Nanobody side chains at the surface of a GNAT family N-acetyltransferase

A surface that mixes aromatic rings with acidic and basic side chains asks two things of a binder: to cover the nonpolar patches, and to supply partners for any charges it shields from water. This is the problem posed by a site on a GNAT family N-acetyltransferase from Roseobacteraceae, and the binder is a 125-residue nanobody. All structures here are models, so every effect on binding is a prediction and not a measurement.

Target sequence: MKLRPLTHKDARACYALFHRTVHGGTGAFYDAAQRAAWAPALPHASDAALETWAERLTAGFSVCATRWGRIRGFFTMGHDGHIDFAYVALEEMGKGTAGRLYEACEAEARRLGLSHMETEASHLARRFFERRGWTVVARQTVIRDSVGIENFRMEKHLKRP

Starting nanobody: QVQLQESGGGLVQAGGSLRLSCAASGHTYSILRVGWFRQAPGKEREFVGAIFWGRGKTSYADSVKDRFTISRDNAKNTVYLEMNNLKPEDTAVYYCAAQSLRPWPSGLDPDWDYWGQGTQVTVSS

Predicted structure:
């Protein structure tokens, strides 16, 4: 397992991982309509959506975990300490991959001198962040394609070293 | 949370040039893309062009390709629209707008959630 930054060339692999993880891993909390609104199929006829996705992945700090040259998980964080994406392959769940990716994000936030971090977590991701000292500050619903999708705004305060 | 302010509009003769500015403030780390739109009297708002905040890739509507250039100055959080060889049909109120990375889920084609007030451009024949 090796960690490295994302590049634009990783966009399609990351989207495939994201799509598979949402549709295969969140059914305990989200129904099929919610999963389709959250992670829609990538349009075949347009490179614009893939380009937009690539820009979102590389807008700030990024880290991915690889095995045999294949992406197994990725996290992204804005330079303000906001974790935007946090996904691991279904096969990597429970193996510490997400924890390593998270620790890279927190280390970067501390290197930048930030006093706190933020995210919007799904029901599944909420427990991951709570185990790492994050707290829920708001429960909210985002509307996509007329479908309500619940998430939790969460934060963690960073103490000085 | 993002605020946008246009400036630089005015009256110009056909064939002339004008540069518009879009100053961004607030949570600028959330900006994915800044776009320019325009609306002539009695017409629907139309896309002019856009630039990605991070890597600076640009795109343009066919009607303005090769005449308009979008650029940005990261230090000033400002995006520019340089308009050359202006034509009377370019007369419109010009708006800048921003797409945000946040909050998720934002979908594959994020909305233009933030808008400036607009600046008038008038091209006389």
């Amino acid at each position: 397992m090796k960690l490295r930054p994302l590049t634009h060339k990783d966009a399609r692999a990351c989207y495939a991982l994201f799509h598979r993880t949402v549709h295969g891993g969140t059914g305990a909390f989200y129904d099929a309509a919610q999963r389709a609104a959250w992670a829609p199929a990538l349009p075949h006829a347009s490179d614009a959506a893939l380009e937009t996705w690539a820009e979102r992945l590389t807008a700030g700090f990024s880290v991915c975990a690889t095995r045999w040259g294949r992406i197994r998980g990725f996290f992204t964080m804005g330079h303000d300490g906001h974790i935007d994406f946090a996904y691991v392959a279904l096969e990597e769940m429970g193996k510490g991959t997400a924890g390593r990716l998270y620790e890279a994000c927190e280390a970067e936030a501390r290197r930048l001198g930030l006093s706190h971090m933020e995210t919007e977590a799904s029901h599944l991701a909420r427990r991951f962040f709570e185990r790492r000292g994050w707290t829920v500050v708001a429960r909210q619903t985002v509307i996509r394609d007329s479908v309500g999708i619940e998430n939790f705004r969460m934060e963690k305060h960073l103490k000085r070293p | 949370q993002v605020q946008l302010q246009e400036s630089g509009g005015g009256l110009v003769q056909a064939g002339g040039s004008l540069r518009l500015s879009c100053a961004a403030s607030g949570h600028t780390y959330s900006i994915l893309r800044v776009g320019w739109f325009r609306q002539a009297p009695g017409k629907e708002r139309e896309f002019v062009g856009a630039i990605f905040w991070g890597r600076g890739k640009t795109s343009y509507a066919d009607s303005v390709k090769d005449r308009f250039t979008i650029s940005r100055d990261n230090a000033k959080n400002t995006v520019y629209l340089e308009m050359n060889n202006l034509k009377p049909e370019d007369t419109a109120v010009y708006y800048c707008a921003a797409q945000s990375l946040r909050p998720w889920p934002s979908g594959l084609d994020p909305d233009w959630d933030y808008w400036g007030q607009g600046t008038q451009v008038t091209v006389s024949s």

Numbering runs sequentially along each chain, without an antibody scheme. At the start, the nanobody's CDR1 touches target H79, D80, E55 and R56, its CDR2 lies against target H8, E51, T52 and E55, and its CDR3 reaches from target Y15 to N151. Every replacement is in the nanobody and is made on the current lead, initially this starting sequence.

The first design combines R102→N, P105→W and S106→E in CDR3. The predicted effect is strongly negative. R102 forms salt bridges with target D80 and D84 and a hydrogen bond with H82, whereas P105 and S106 only graze the target. The variant has no reliable docked structure. Losing the positive charge is a plausible cause, but so is adding a bulky ring or an acid.

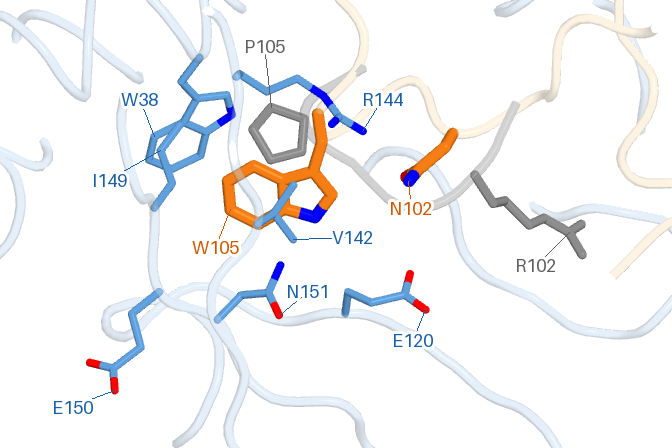
P105→W and R102→N near target W38, E120 and R144, with old side chains in gray, new ones in orange and target residues in blue. Throughout, dashed lines are the polar contacts of just the one model drawn; the text counts only contacts that most of the models share.

Next come L32→V in CDR1 with R102→P and G107→Y in CDR3. This design ranks far worse, and its position on the target is uncertain. In the lead, L32 rests against target E55 and R56, and the backbone of G107 hydrogen-bonds to R56. Proline cannot supply the salt bridges of R102, and tyrosine needs much more room than glycine. Either could matter, as could the shorter valine.

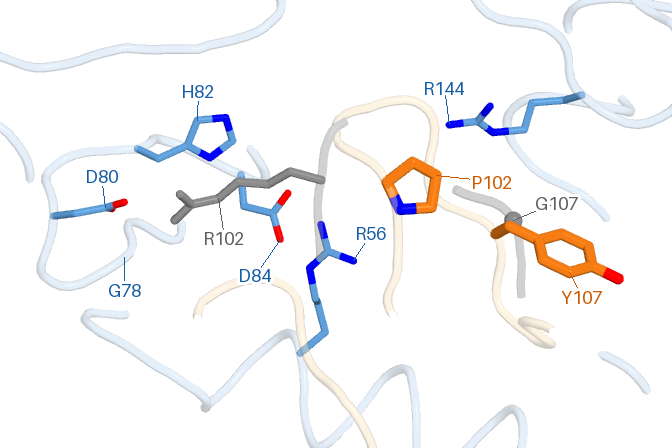
R102→P and G107→Y with target R56, D80, H82 and D84.

With L101→R, P105→G and S106→N in CDR3, predicted binding is essentially unchanged. R101 trades leucine's packing against target R56 for a backbone hydrogen bond to it and a salt bridge with D84. G105 makes only glancing contact. N106 forms a backbone-to-backbone hydrogen bond with target W38 and touches P40, which nanobody L108 no longer does. The new polar contacts bring no net advantage, and the lead stays.

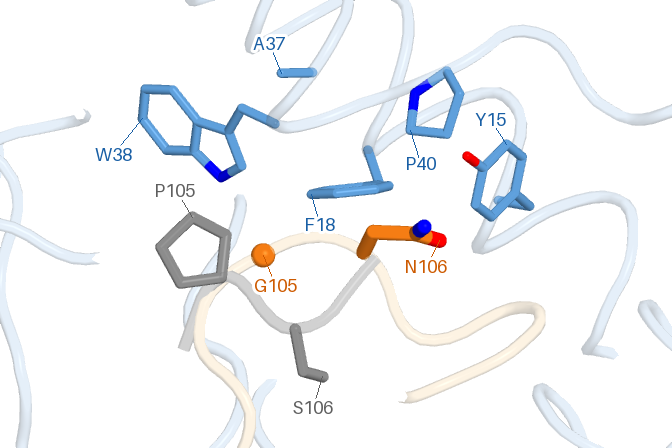
S106→N and P105→G near target A37, W38 and P40, with the old binder laid onto the new pose.

The combination of F52→N in CDR2 with S106→Q and P110→N in CDR3 is heavily disfavored by the calculation. F52 lies across target E51, T52 and E55, while the other two hardly reach the target. No dependable complex emerges. Asparagine removes a nonpolar surface at 52, and losing proline may loosen CDR3, but these effects cannot be separated.

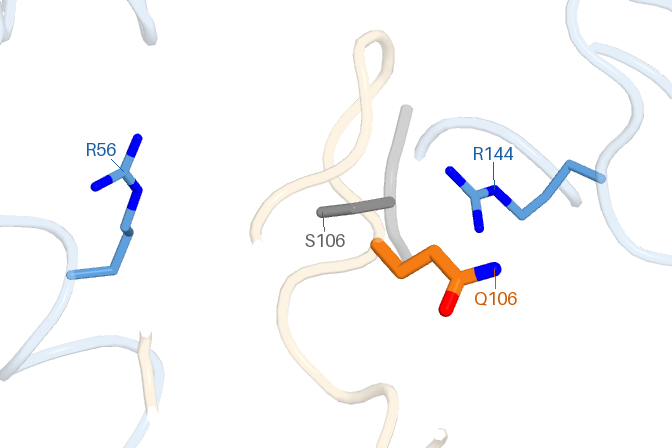
S106→Q with target R56 and R144.

A design carrying W53→L in CDR2 with S106→N and L108→I in CDR3 ranks about level with the lead. Nanobody position 53 has no persistent target contact with either side chain. N106 now meets target F85 and hydrogen-bonds to Y87. I108 keeps leucine's contact with target Y15 but exchanges P40, L42 and P43 for A49 and the target's own W53. The loop seems to find an equivalent fit, and nothing is carried forward.

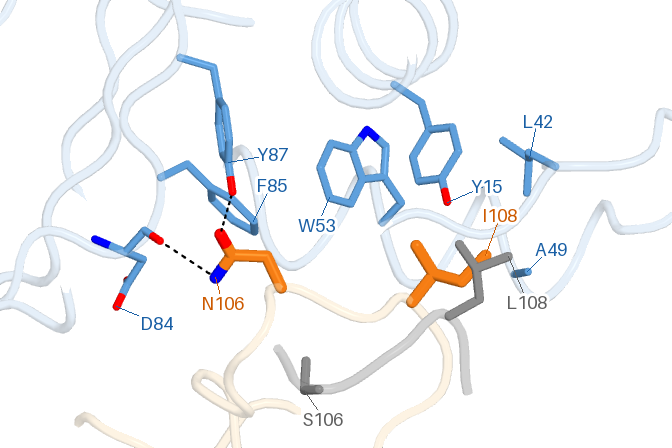
L108→I and S106→N with target Y15, A49, W53, F85 and Y87.

For P105→V alone, predicted binding is weaker. Proline only brushes target W38 and R144, whereas valine packs against W38, V142, R144 and I149 and adds a backbone hydrogen bond to R144. The contacts look richer and do not explain the decline. A β-branched side chain may impose an unfavorable shape on this turn of CDR3.

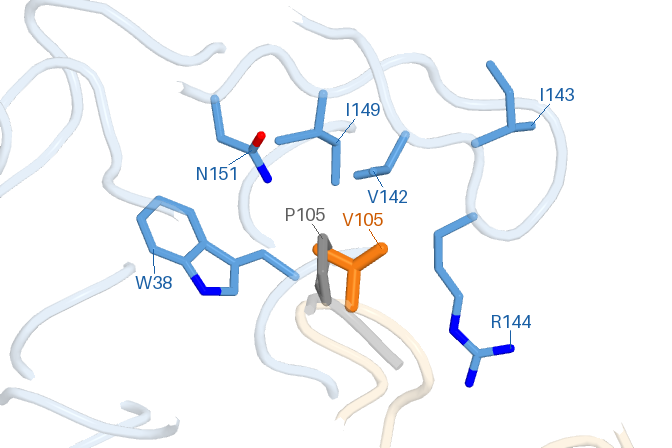
P105→V among target W38, V142, R144 and I149.

Making W104→F, S106→D and D113→E together in CDR3 has a large negative predicted effect. The indole of W104 sits against target W38, A121, S122 and N151, S106 is peripheral, and D113 has no lasting contact. The variant cannot be placed with confidence. Phenylalanine offers less surface and no hydrogen-bond donor, which may matter, though the new charge at 106 is also a suspect.

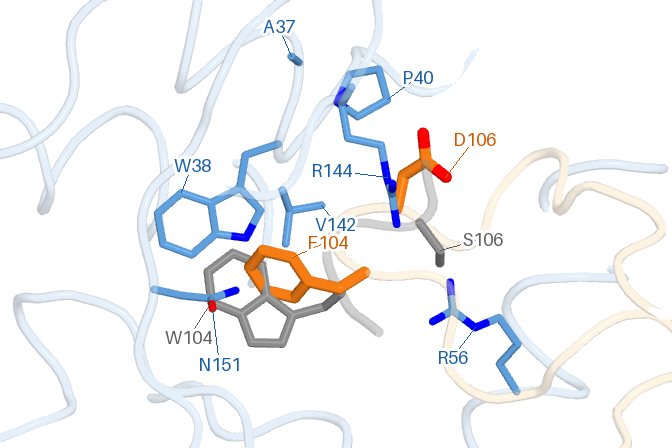
W104→F and S106→D near target W38, R56, R144 and N151.

The calculation strongly disfavors R102→Q, P105→M and G107→T in CDR3, and gives no trustworthy binding arrangement. Glutamine can hydrogen-bond but lacks the charge that pairs R102 with target D80 and D84. Methionine adds bulk near target W38, and threonine restricts the backbone that bonds to R56. Any of these could contribute.

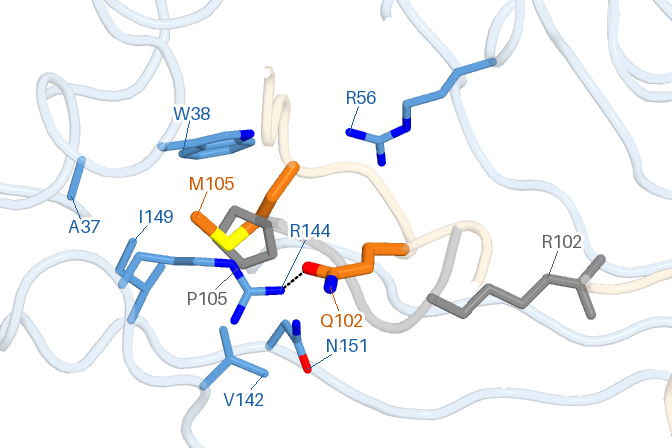
P105→M and R102→Q with target W38, R56, V142 and R144.

With L101→A, G107→P and D111→N in CDR3, the design ranks better. P107 keeps the backbone hydrogen bond to target R56 and adds packing against F18, W53 and F85, aromatic rings that suit a compact nonpolar partner. A101 exchanges packing on R56 for a backbone hydrogen bond, and position 111 remains without steady contact. Nanobody S100 also gains a backbone bond to R56, and S106 bonds to the backbone of target W38. Proline is an attractive explanation, though this design does not isolate it. All three replacements enter the current lead.

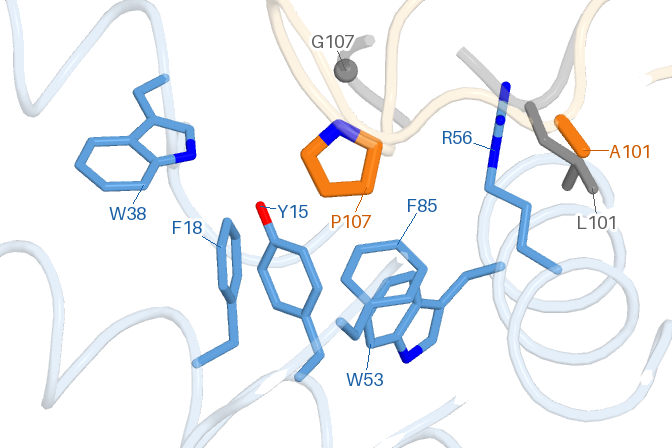
G107→P and L101→A with target F18, W53, R56 and F85, the old binder laid onto the new pose.

On this lead, R102→E, S106→N and L108→Q make predicted binding much weaker, and no convincing complex forms. Here R102 bonds to target R56 through its backbone, S106 contacts W38 and R144, and L108 lies on Y15 and P40. Glutamate reverses a charge near the target's aspartates, and glutamine puts an amide on a nonpolar patch. Asparagine at 106 appears in two neutral designs, so the other replacements are likelier causes.

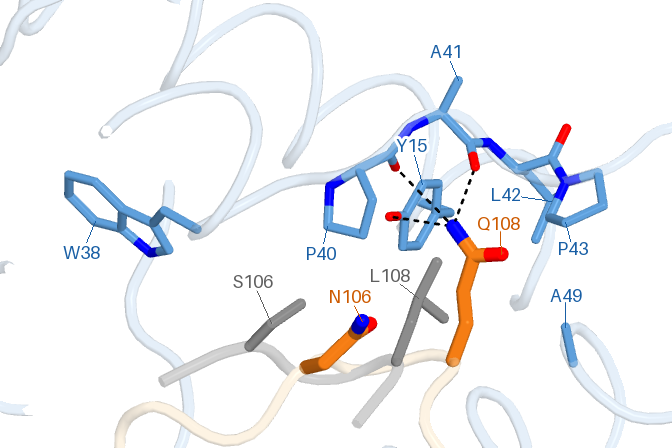
L108→Q and S106→N beside target Y15, W38, P40 and L42.

The single CDR2 replacement F52→I is favored by the calculation. Phenylalanine touches target E51, T52 and E55, while isoleucine touches only E55, and nanobody K57 stops packing against E51. Contacts alone do not account for the gain. A smaller nonpolar group may fit more comfortably beside this acidic helix. I52 joins the current lead.

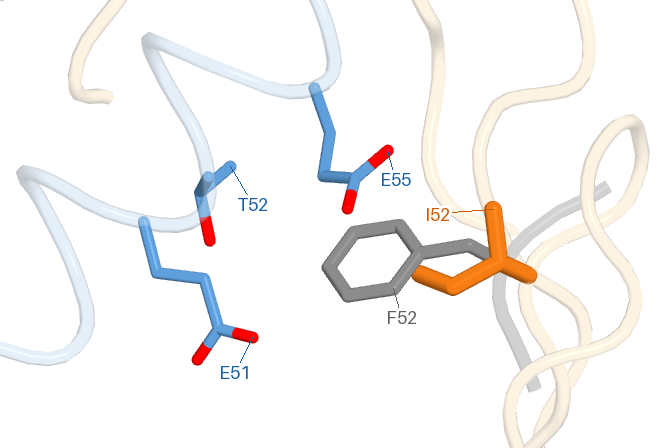
F52→I next to target E51, T52 and E55.

P107→T on its own ranks far worse. Threonine preserves the backbone hydrogen bond to target R56 but loses the packing against F18, W53 and F85. Nanobody W104 picks up contacts with target W38 and S122, which evidently do not compensate. The comparison suggests that proline's ring matters, through its fit against the aromatics, its restraint of the loop, or both.

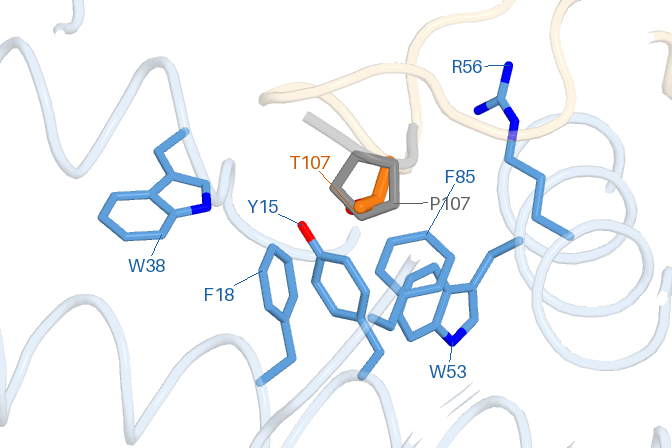
P107→T with target F18, W53, R56 and F85.

For S100→N with P105→G in CDR3, the predicted effect is positive. N100 retains serine's backbone hydrogen bond to target R56. G105 gives up the packing that proline now makes against target W38, R144 and I149, and bonds to R144 through its backbone. Nanobody W104 gains contact with target W38 and S122, and the salt bridge to target E51 passes from nanobody K57 to R33. Glycine may let the loop settle around W104, but it also appears in an earlier neutral design, and its share cannot be separated from that of N100. Both pass into the current lead.

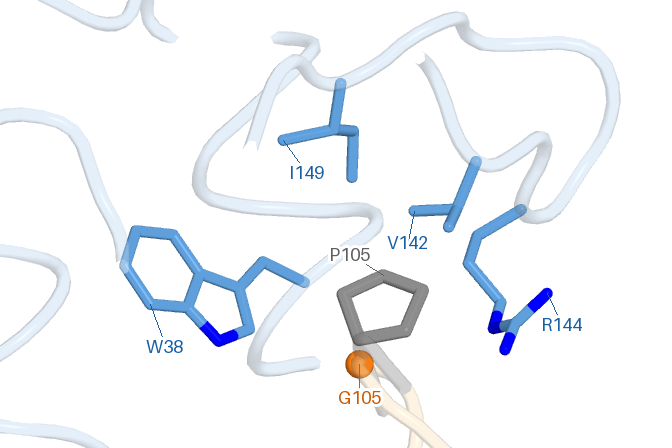
P105→G near target W38, V142, R144 and I149.

Predicted binding is weaker with Y29→K in CDR1 and D109→S in CDR3. Lysine keeps tyrosine's contact with target D80, without forming a salt bridge, and loses H79. Serine maintains the backbone bond to target R56 but removes a negative charge near that arginine. Nanobody R33 also swaps its salt bridge with target E51 for a hydrogen bond to T52. Either replacement could be responsible.

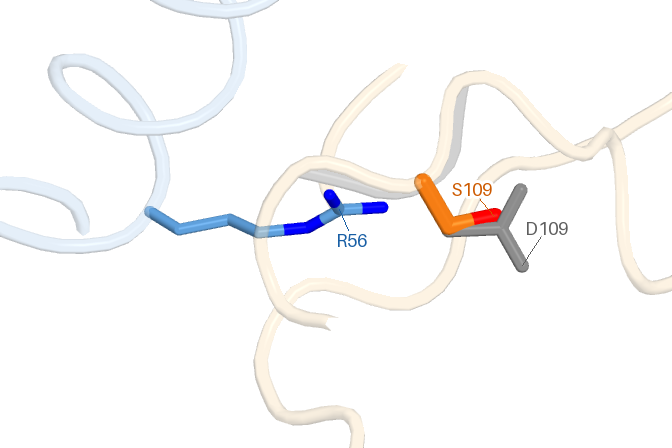
D109→S beside target R56.

The pair L32→F in CDR1 and L108→M in CDR3 is sharply disfavored. Both keep their partners: target E55 and R56 for position 32, and Y15, L42, A49 and W53 for position 108. The losses lie elsewhere, as nanobody Y29 leaves target H79, R33 loses its salt bridge with E51, and R102 no longer packs on D84. A change in side-chain shape at either site may shift the wider interface.

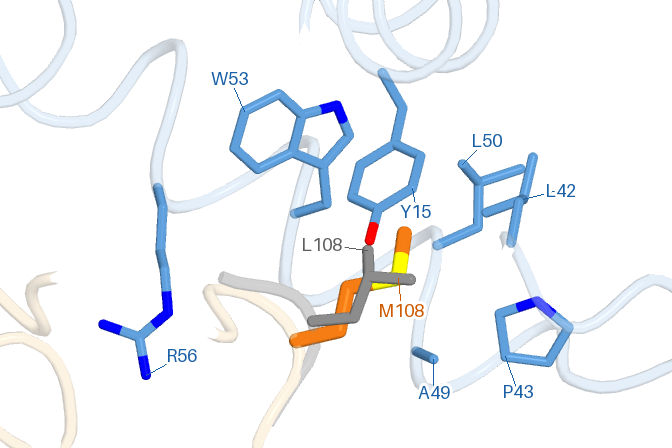
L108→M among target Y15, L42, A49 and W53.

Restoring glycine with P107→G has a strongly negative predicted effect. In the lead, proline packs against target Y15, F18, W53 and F85, and without it the model finds no reliable placement. The starting nanobody docks with glycine here, so the loop in its present form seems to depend on proline's packing or rigidity.

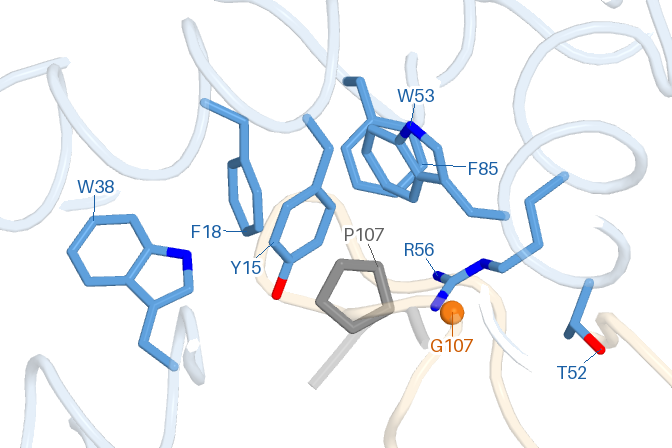
P107→G with target Y15, F18, W53 and F85.

I52→G in CDR2 together with R102→N in CDR3 ranks much worse and leaves the docking unresolved. Glycine removes the side chain that rests on target E55, and asparagine cannot reproduce the salt bridges with D80 and D84. Both losses are plausible causes.

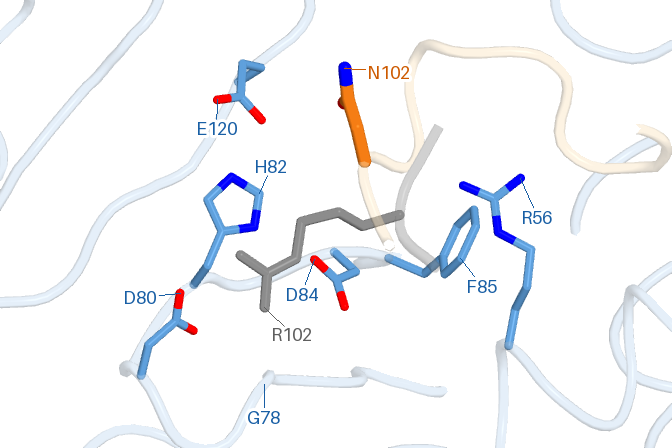
R102→N near target D80, H82 and D84.

The best design overall is the lead carrying F52→I, S100→N, L101→A, P105→G, G107→P and D111→N. It ranks far better than the start, and its interface is predicted with confidence.

Final nanobody: QVQLQESGGGLVQAGGSLRLSCAASGHTYSILRVGWFRQAPGKEREFVGAIIWGRGKTSYADSVKDRFTISRDNAKNTVYLEMNNLKPEDTAVYYCAAQNARPWGSPLDPNWDYWGQGTQVTVSS

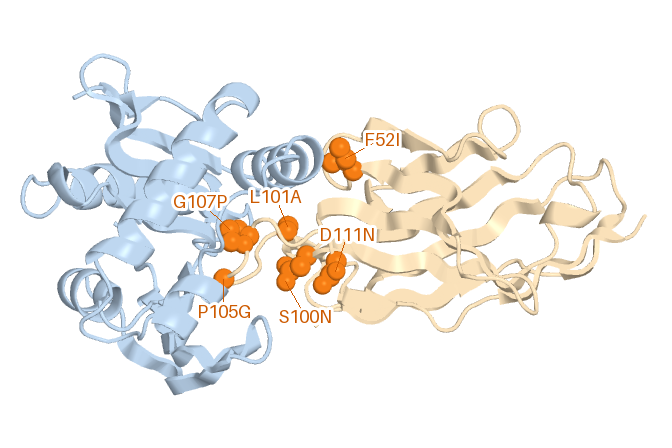
The whole final complex, with the target in pale blue, the binder in pale orange and side chains that differ from the start as orange spheres.

The predictions favor a binder whose CDR3 fits closely against the target's aromatic residues. The clearest preference is for proline at 107, against target Y15, F18, W53 and F85, where threonine and glycine each cost a great deal. Beside it, leucine at 108 covers target Y15, L42, A49 and W53. Tryptophan at 104 lies among target W38, V142, I149 and N151 and hydrogen-bonds to the backbone of E120. Glycine suits 105 in the final loop, and serine at 106 bonds to the backbone of target A37 and W38.

The target's charges have partners too. Its R56 bonds to the nanobody backbone at 100, 107 and 109, and its D80 and D84 pair with arginine at 102. Every design that replaces R102 ranks far worse, although it is never replaced alone, and the case for W104 and L108 likewise rests on combined changes. At the edge, the calculation prefers isoleucine to phenylalanine at 52, while nanobody Y29 and L32 supply packing and R33 and R55 pair with target E51 and E55.

The predictions argue against losing the charge at 102, enlarging 105, removing the ring at 107, or making 52 or 108 polar. They also caution against seeking extra contacts for their own sake: valine at 105 touches more of the target and ranks worse, while isoleucine at 52 touches less and ranks better.